Biochemist: The target is a GNAT family N-acetyltransferase from Pseudomonadota.

Target sequence: MKTDTSLLVRPSTSGDIGAITKIYAESVLNGLGTFEIEPPDDVEMMARRNSILQQGLPYLVAERNGEIAGFAYANLYRPRAAYINTVEDSVYIAADMRGTGVGRALLKEVINLSRQAGKQQMVAVIGDSGNRGSINLHKALGFRLVGIMESVGYKHERWVDTVIMQKNLNSDD

Starting binder: MKLTYEEVKFFMLFGFRGSVNSDDPEIIDLGIKMAKAFIEQLEAEGDDSETSKKLLKSFKKKLKKLEEKKAQ

Predicted complex (target, then binder):
């Protein structure tokens, strides 16, 4: 077989936003990994991306065979001054690319670049508690479970948990 | 040009779309600054894709709308 299936993780460009918007919309419409109900358009997604870049934080895409397989970023965890050194990661994988190592490659580099940006703590907020893929991904990259907030979301006519996990970006452990 | 922490905080609370639709002078001023920062960032990236050009035009249109609101 001569098919090249190499995975490339790189910084996003503005030209990627169409693919990013499409991947995110699928998660909004069909998933529990975001609690948004209406998918944002390209303009809103670009504004969100630009806000993250203005913070000096990573906004990455994974490319396989010239196609965007997923995206990931770090963002300020909460809009309070005392949180300036704490970020939240987000990882979104195209539906047909899940379970192929894309999320691990993205999150590993988001962690690395967030550390380089001087951040101290990374939080993962995972919907739902049944999302074993995301939970296991974060465990594999050194996040510890902080807790489960039960039934704090309501989406797809069901109550949805959030799982909180945390990594010290500057620990050698 | 980079956004300050207070401008990032504002974006997280109100979003870019909320600033464009506001009549509050403080929100309009922040929206203008955000739009200018986003335009500057897109121009510096130099991506010549049709998607990037369309979004740049969209941000410039929103900036013009905010500036007209401020002049009222």
């Amino acid at each position: 077989m001569k098919t090249d299936t190499s995975l490339l993780v790189r910084p996003s460009t503005s030209g990627d936003i169409g693919a990013i918007t499409k991947i995110y919309a699928e998660s909004v419409l069909n998933g529990l990994g975001t609690f948004e109900i209406e998918p944002p358009d390209d303009v809103e997604m670009m504004a969100r991306r630009n806000s993250i870049l203005q913070q000096g934080l990573p906004y990455l895409v994974a490319e396989r065979n010239g196609e965007i397989a997923g995206f990931a970023y770090a963002n300020l965890y909460r809009p309070r001054a005392a949180y300036i050194n704490t970020v939240e990661d987000s990882v979104y994988i195209a539906a047909d690319m899940r379970g192929t190592g894309v999320g691990r490659a993205l999150l590993k580099e988001v962690i690395n670049l967030s550390r380089q940006a001087g951040k101290q703590q990374m939080v993962a907020v995972i919907g739902d508690s049944g999302n074993r893929g995301s939970i296991n991904l974060h465990k594999a990259l050194g996040f510890r479970l902080v807790g489960i907030m039960e039934s704090v979301g309501y989406k797809h006519e069901r109550w949805v948990d959030t799982v909180i996990m945390q990594k010290n970006l500057n620990s050698d452990d | 040009m980079k956004l300050t922490y207070e401008e990032v905080k504002f974006f997280m609370l109100f979003g870019f779309r909320g600033s464009v639709n506001s009549d509050d002078p403080e929100i309009i001023d922040l929206g203008i600054k955000m739009a200018k920062a986003f335009i500057e960032q897109l121009e510096a990236e130099g991506d010549d894709s049709e998607t990037s050009k369309k979004l740049l035009k969209s941000f410039k249109k929103k900036l013009k709308k905010l500036e007209e609101k401020k002049a009222q």

Structural biologist: Every structure and binding outcome here is computed, with nothing measured.

Biochemist: What does E45D do in the binder's helix 3?

Structural biologist: Predicted affinity falls sharply, and the complex cannot be modelled reliably. E45 forms a salt bridge with target R49 and hydrogen bonds to target S14, including its backbone. Aspartate keeps the charge but is one methylene shorter, so reach probably matters. The starting design remains our reference.

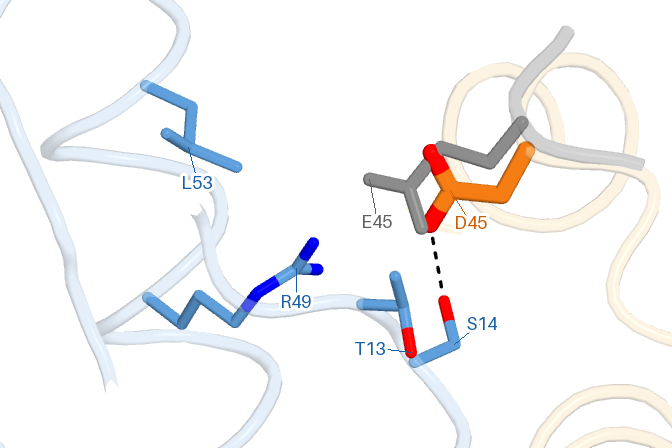
E45D near target S14 and R49, with the old side chain gray, the new one orange and target residues blue. The close-ups each come from a single predicted structure, whose polar contacts are dashed; a bond that most other predictions lack is treated as absent in the text.

Biochemist: What about Y5V/A37H/E45Q?

Structural biologist: Computed binding goes far down, with no dependable placement. In helix 1, Y5 lies against target L76, R80, A81 and I84 and hydrogen bonds to the R80 and A81 backbone, which valine's side chain cannot do. A37 only grazes target Q54, while E45Q removes the charge facing R49. The blame cannot be divided.

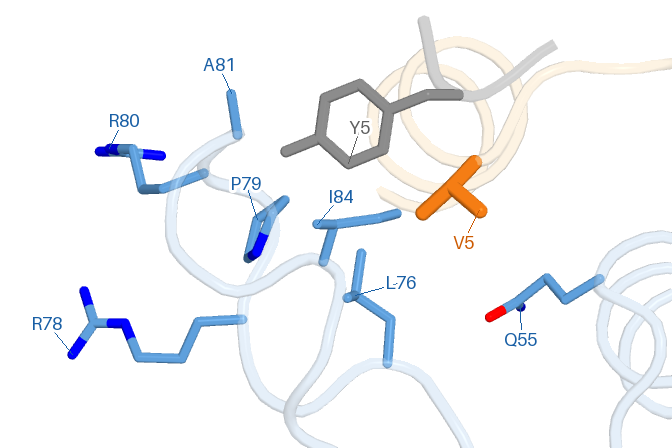
Y5V near target L76, R80, A81 and I84, with the mutant overlaid on the reference pose.

Biochemist: And A37M/Q41V/E45A, all in helix 3?

Structural biologist: This is a poorer predicted binder, with an uncertain pose. Q41 normally hydrogen bonds to target N50 and Q54. Valine and alanine cannot supply the polar side-chain contacts of Q41 and E45, a plausible cause, though M37 is not tested separately.

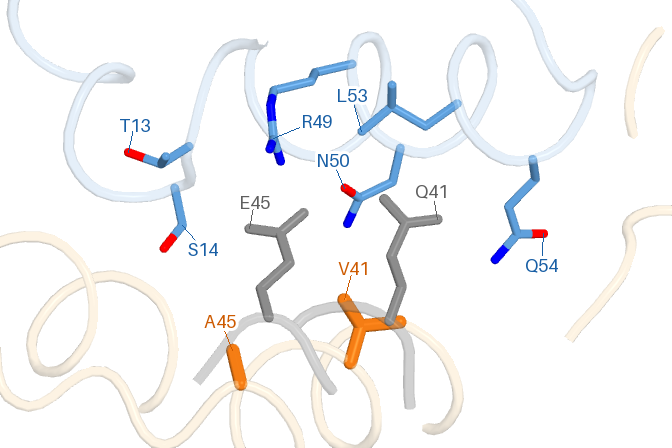
Q41V and E45A near target S14, R49, N50 and Q54.

Biochemist: How does K9H/L13Y/L55E fare?

Structural biologist: Predicted affinity is about level, so the reference stays. H9 keeps target P79 and adds L76, while Y13 finds no lasting partner. In helix 4, E55 retains leucine's packing on target I17, D42, V43 and M46, but brings a like charge near D42. Gains and costs may cancel.

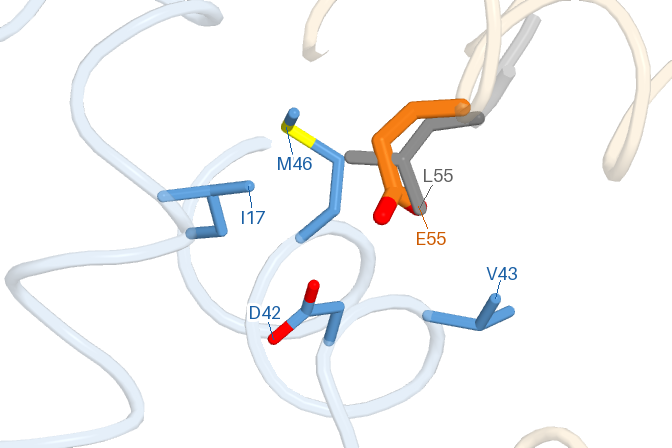
L55E beside target I17, D42, V43 and M46.

Biochemist: What happens with S58W?

Structural biologist: Computed binding goes up. This helix 4 serine hardly reaches target V43, whereas tryptophan rests on it, and binder R17 now meets V43 too. Covering that hydrophobic side chain probably outweighs the loss of binder L55's contact with target I17. This mutant becomes the reference.

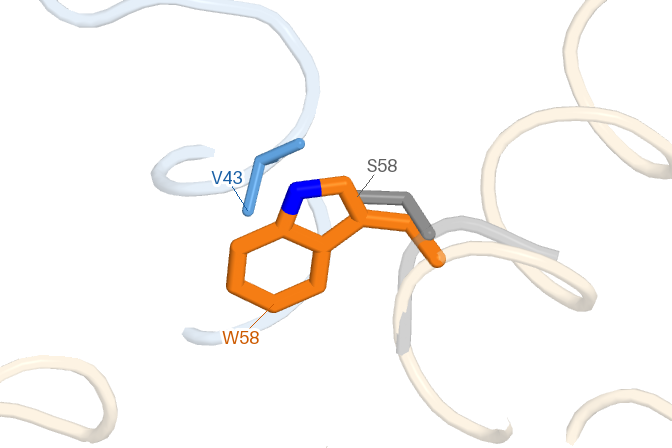
S58W beside target V43.

Biochemist: What does L3I/E45Q do on that background?

Structural biologist: The predicted effect is strongly negative, and no trustworthy pose emerges. L3, in the opening loop, lies against target Q54, and isoleucine changes its branching. Glutamine has glutamate's length but cannot form the salt bridge to target R49. That suggests charge matters too, although L3I could contribute.

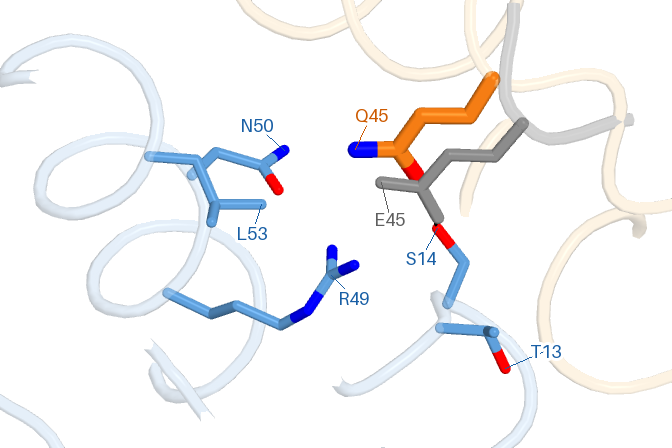
E45Q near target T13, S14 and R49.

Biochemist: And Y5L/F11L/L13E, in helix 1?

Structural biologist: Predicted affinity rises, and all three enter the reference. L5 gives up tyrosine's hydrogen bonds but packs against target P79, R80 and A81. L11 keeps target A47 while losing R48 and S51, and E13 has no stable contact. Binder F16 and R17 gain backbone hydrogen bonds with target E44, so the binder may sit more favorably, but no single substitution can be credited.

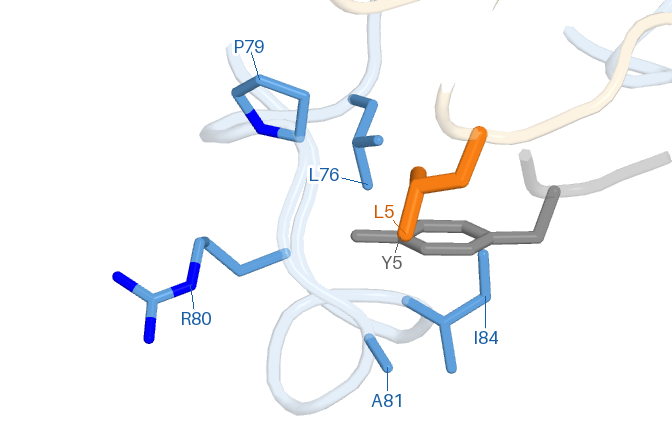
Y5L beside target P79, R80 and A81.

Biochemist: What comes of K2Y/F16H/Q41I?

Structural biologist: It is expected to hurt badly. Y2 keeps the backbone hydrogen bond to target Q54, and H16, in helix 2, contacts target E44 and A47. I41 touches target N50 and Q54 but loses glutamine's hydrogen bonds to both. Those bonds are one suspect, as is binder R17's lost backbone bond to E44.

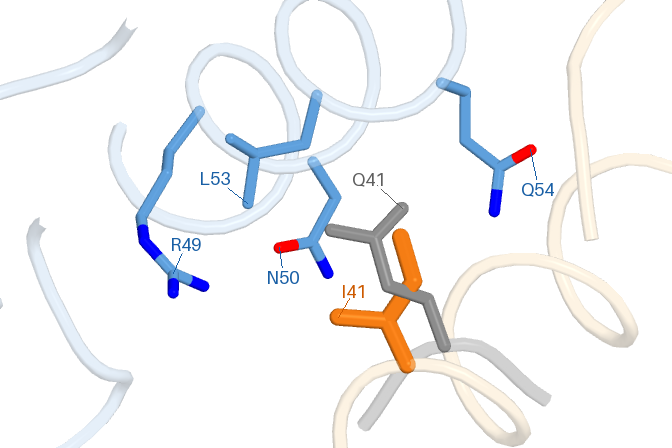
Q41I near target N50, L53 and Q54.

Biochemist: What about F16L/R17K/Q41S?

Structural biologist: Computed binding drops steeply, leaving no reliable pose. F16 and R17 bond to target E44 through backbone, and R17 pairs with target D41. Leucine removes a ring, lysine keeps the charge with different geometry, and serine may be too short for target N50 and Q54. Any could be responsible.

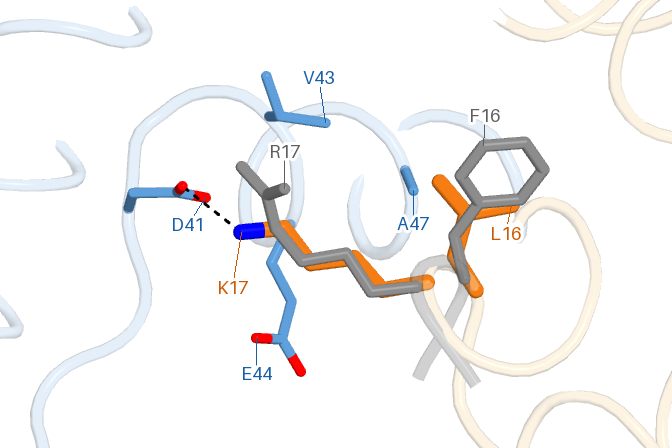
R17K and F16L near target D41, V43, E44 and A47.

Biochemist: What does L5A do?

Structural biologist: Predicted affinity falls a long way. Leucine covers target P79, R80 and A81, whereas alanine only skims the area, and binder M12 loses P79 as well. Position 5 apparently needs enough side chain to reach this loop.

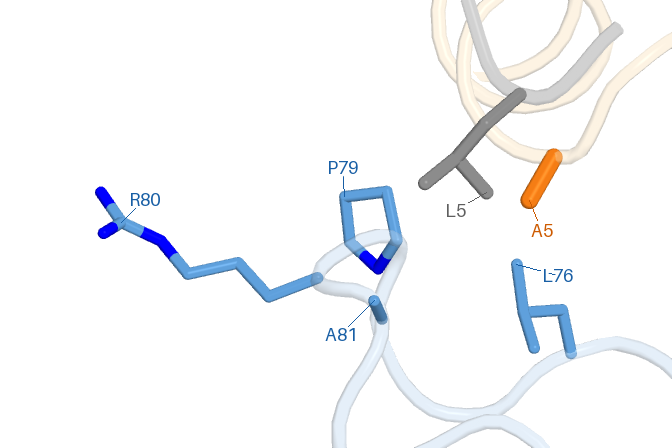
L5A near target L76, P79, R80 and A81.

Biochemist: How about F16A/F38M?

Structural biologist: That is a much poorer predicted binder. Yet A16 keeps the backbone bond to target E44, and M38, in helix 3, meets target A47 and N50 as phenylalanine does. The contacts explain little, though removing two rings might loosen the binder's own packing.

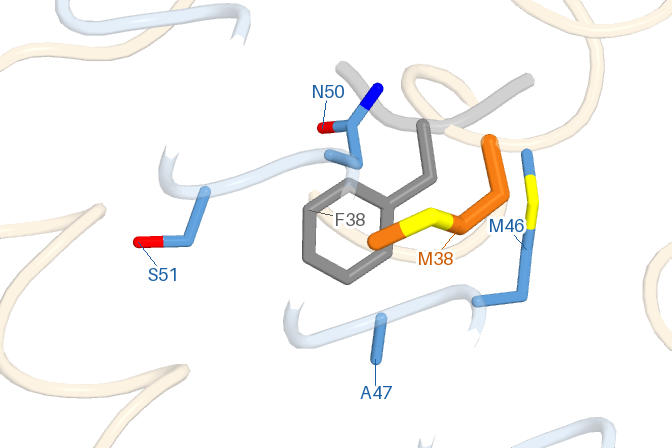
F38M beside target A47 and N50.

Biochemist: And F38Q alone?

Structural biologist: The predicted effect is negative. Glutamine still reaches target A47 and N50, but binder M1 and A37 lose backbone bonds to target Q54. A flexible polar side chain probably fills this site less well than a flat hydrophobic ring.

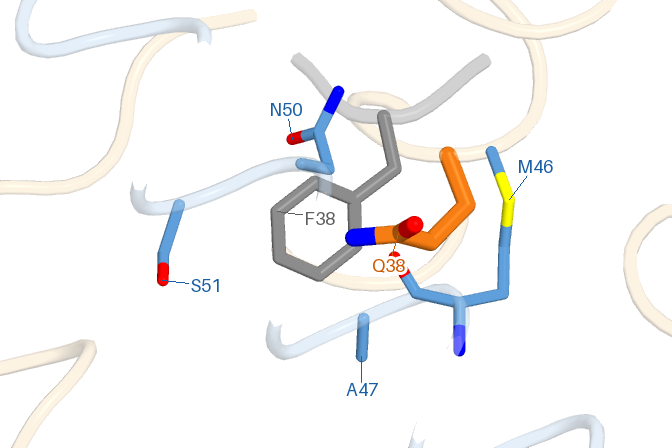
F38Q near target M46, A47, N50 and S51.

Biochemist: What does F16Y change?

Structural biologist: Computed binding is essentially unchanged, and F16 stays. The backbone bond to target E44 persists, and the added hydroxyl finds no target partner.

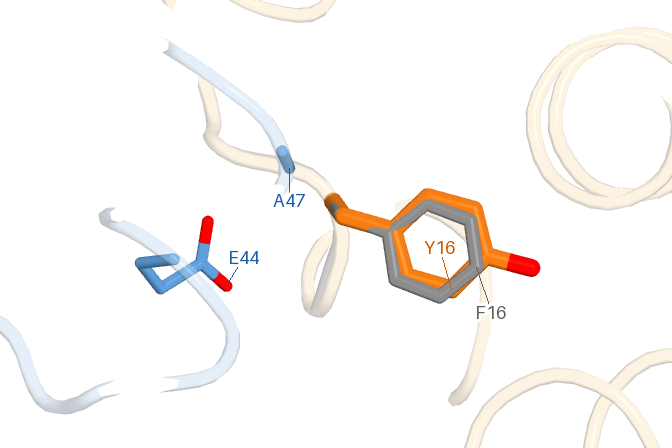
F16Y near target E44 and A47.

Biochemist: How does R17H/F38L come out?

Structural biologist: It is expected to hurt. H17 trades arginine's salt bridge with target D41 for a hydrogen bond, while L38 keeps target A47 and N50 and adds M46. Losing the charge or the ring could explain it.

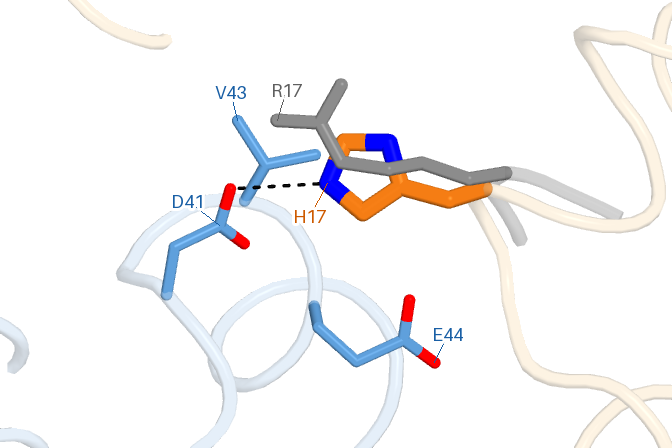
R17H near target D41, V43 and E44.

Biochemist: And L3A/L5Q?

Structural biologist: Predicted affinity holds roughly steady, leaving the reference in place. A3 keeps target Q54 but loses S51. Q5 exchanges leucine's packing for contact with target L76 and a hydrogen bond to the R80 backbone. A polar residue therefore seems acceptable if it reaches the loop.

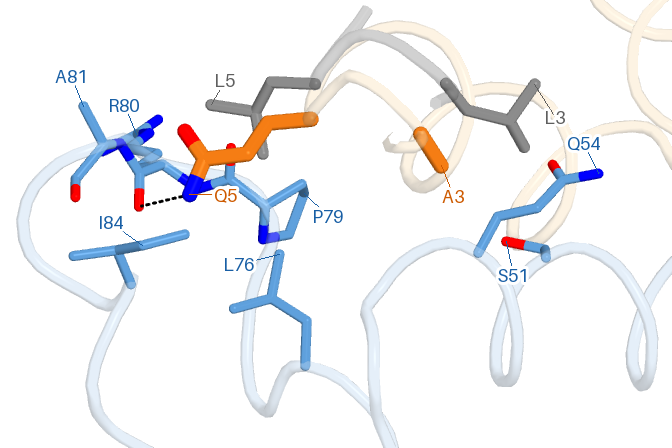
L5Q and L3A near target Q54, L76 and R80.

Biochemist: What happens with L55K?

Structural biologist: Computed binding goes down markedly. Lysine gains a salt bridge with target D42 and keeps M46, but loses V43. The earlier E55 mutant kept V43 and was tolerated, albeit alongside other substitutions, so that packing may matter more than complementary charge.

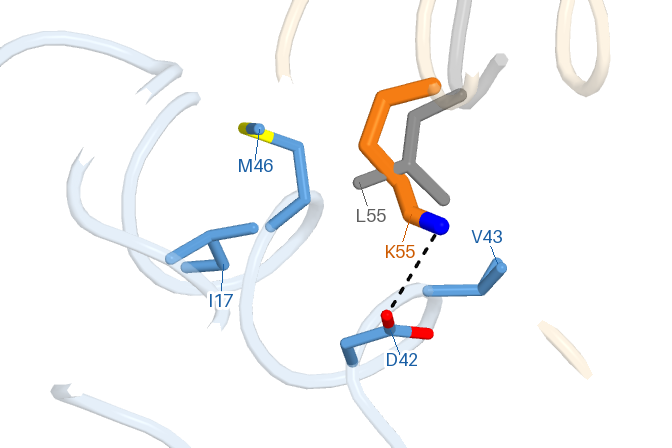
L55K beside target D42, V43 and M46.

Biochemist: What about V8L/G18A?

Structural biologist: The predicted effect is positive, and both are kept. In helix 1, valine only brushes target L76, while the longer leucine packs against it. A18 makes no persistent target contact but may stabilize helix 2, since alanine favors helices more than glycine. Their contributions are not separated.

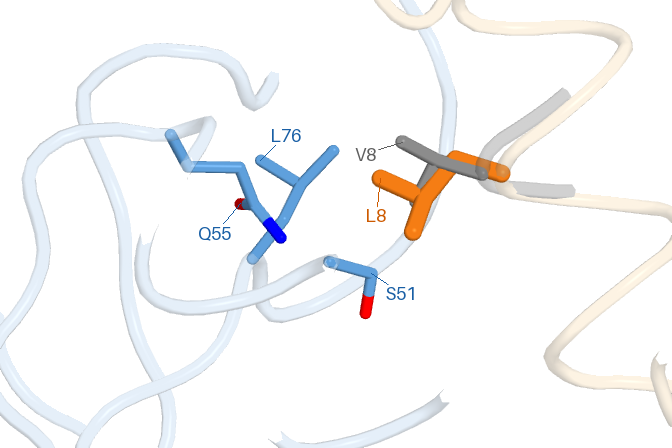
V8L near target S51, Q55 and L76.

Biochemist: Which design is best overall?

Structural biologist: The one carrying Y5L/V8L/F11L/L13E/G18A/S58W. It is a far better predicted binder than the start, with a confidently modelled interface.

Final binder: MKLTLEELKFLMEFGFRASVNSDDPEIIDLGIKMAKAFIEQLEAEGDDSETSKKLLKWFKKKLKKLEEKKAQ

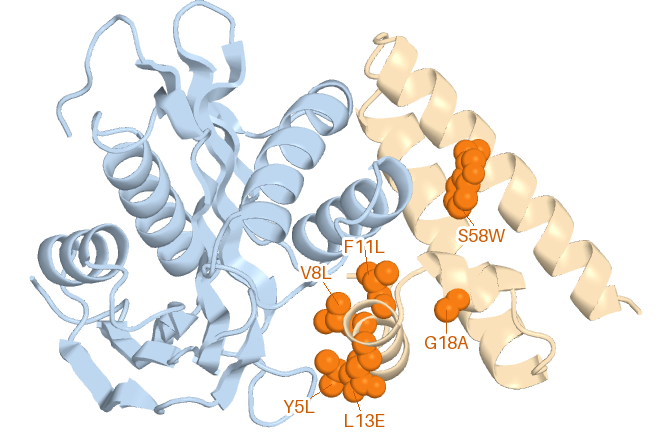
The final complex, with the target pale blue, the binder pale orange and side chains that differ from the start as orange spheres.

Biochemist: So what does this target want from a binder?

Structural biologist: The predictions favor hydrophobic packing around precisely placed polar groups. Binder position 45 wants glutamate, reaching target S14 and R49. With less certainty, since they change only in combinations, position 41 suits glutamine facing target N50 and Q54, and position 17 suits arginine facing target D41.

For packing, they favor phenylalanine at 38 against target A47 and N50, leucine at 55 and tryptophan at 58 over target V43, and probably leucine at 8 against target L76. Position 5 needs to reach the target loop around R80, as leucine or glutamine can, and position 16 accepts phenylalanine or tyrosine.

They argue against shortening or neutralizing E45, shrinking position 5 to alanine, replacing the ring at 38, and giving up packing at 55 for a salt bridge.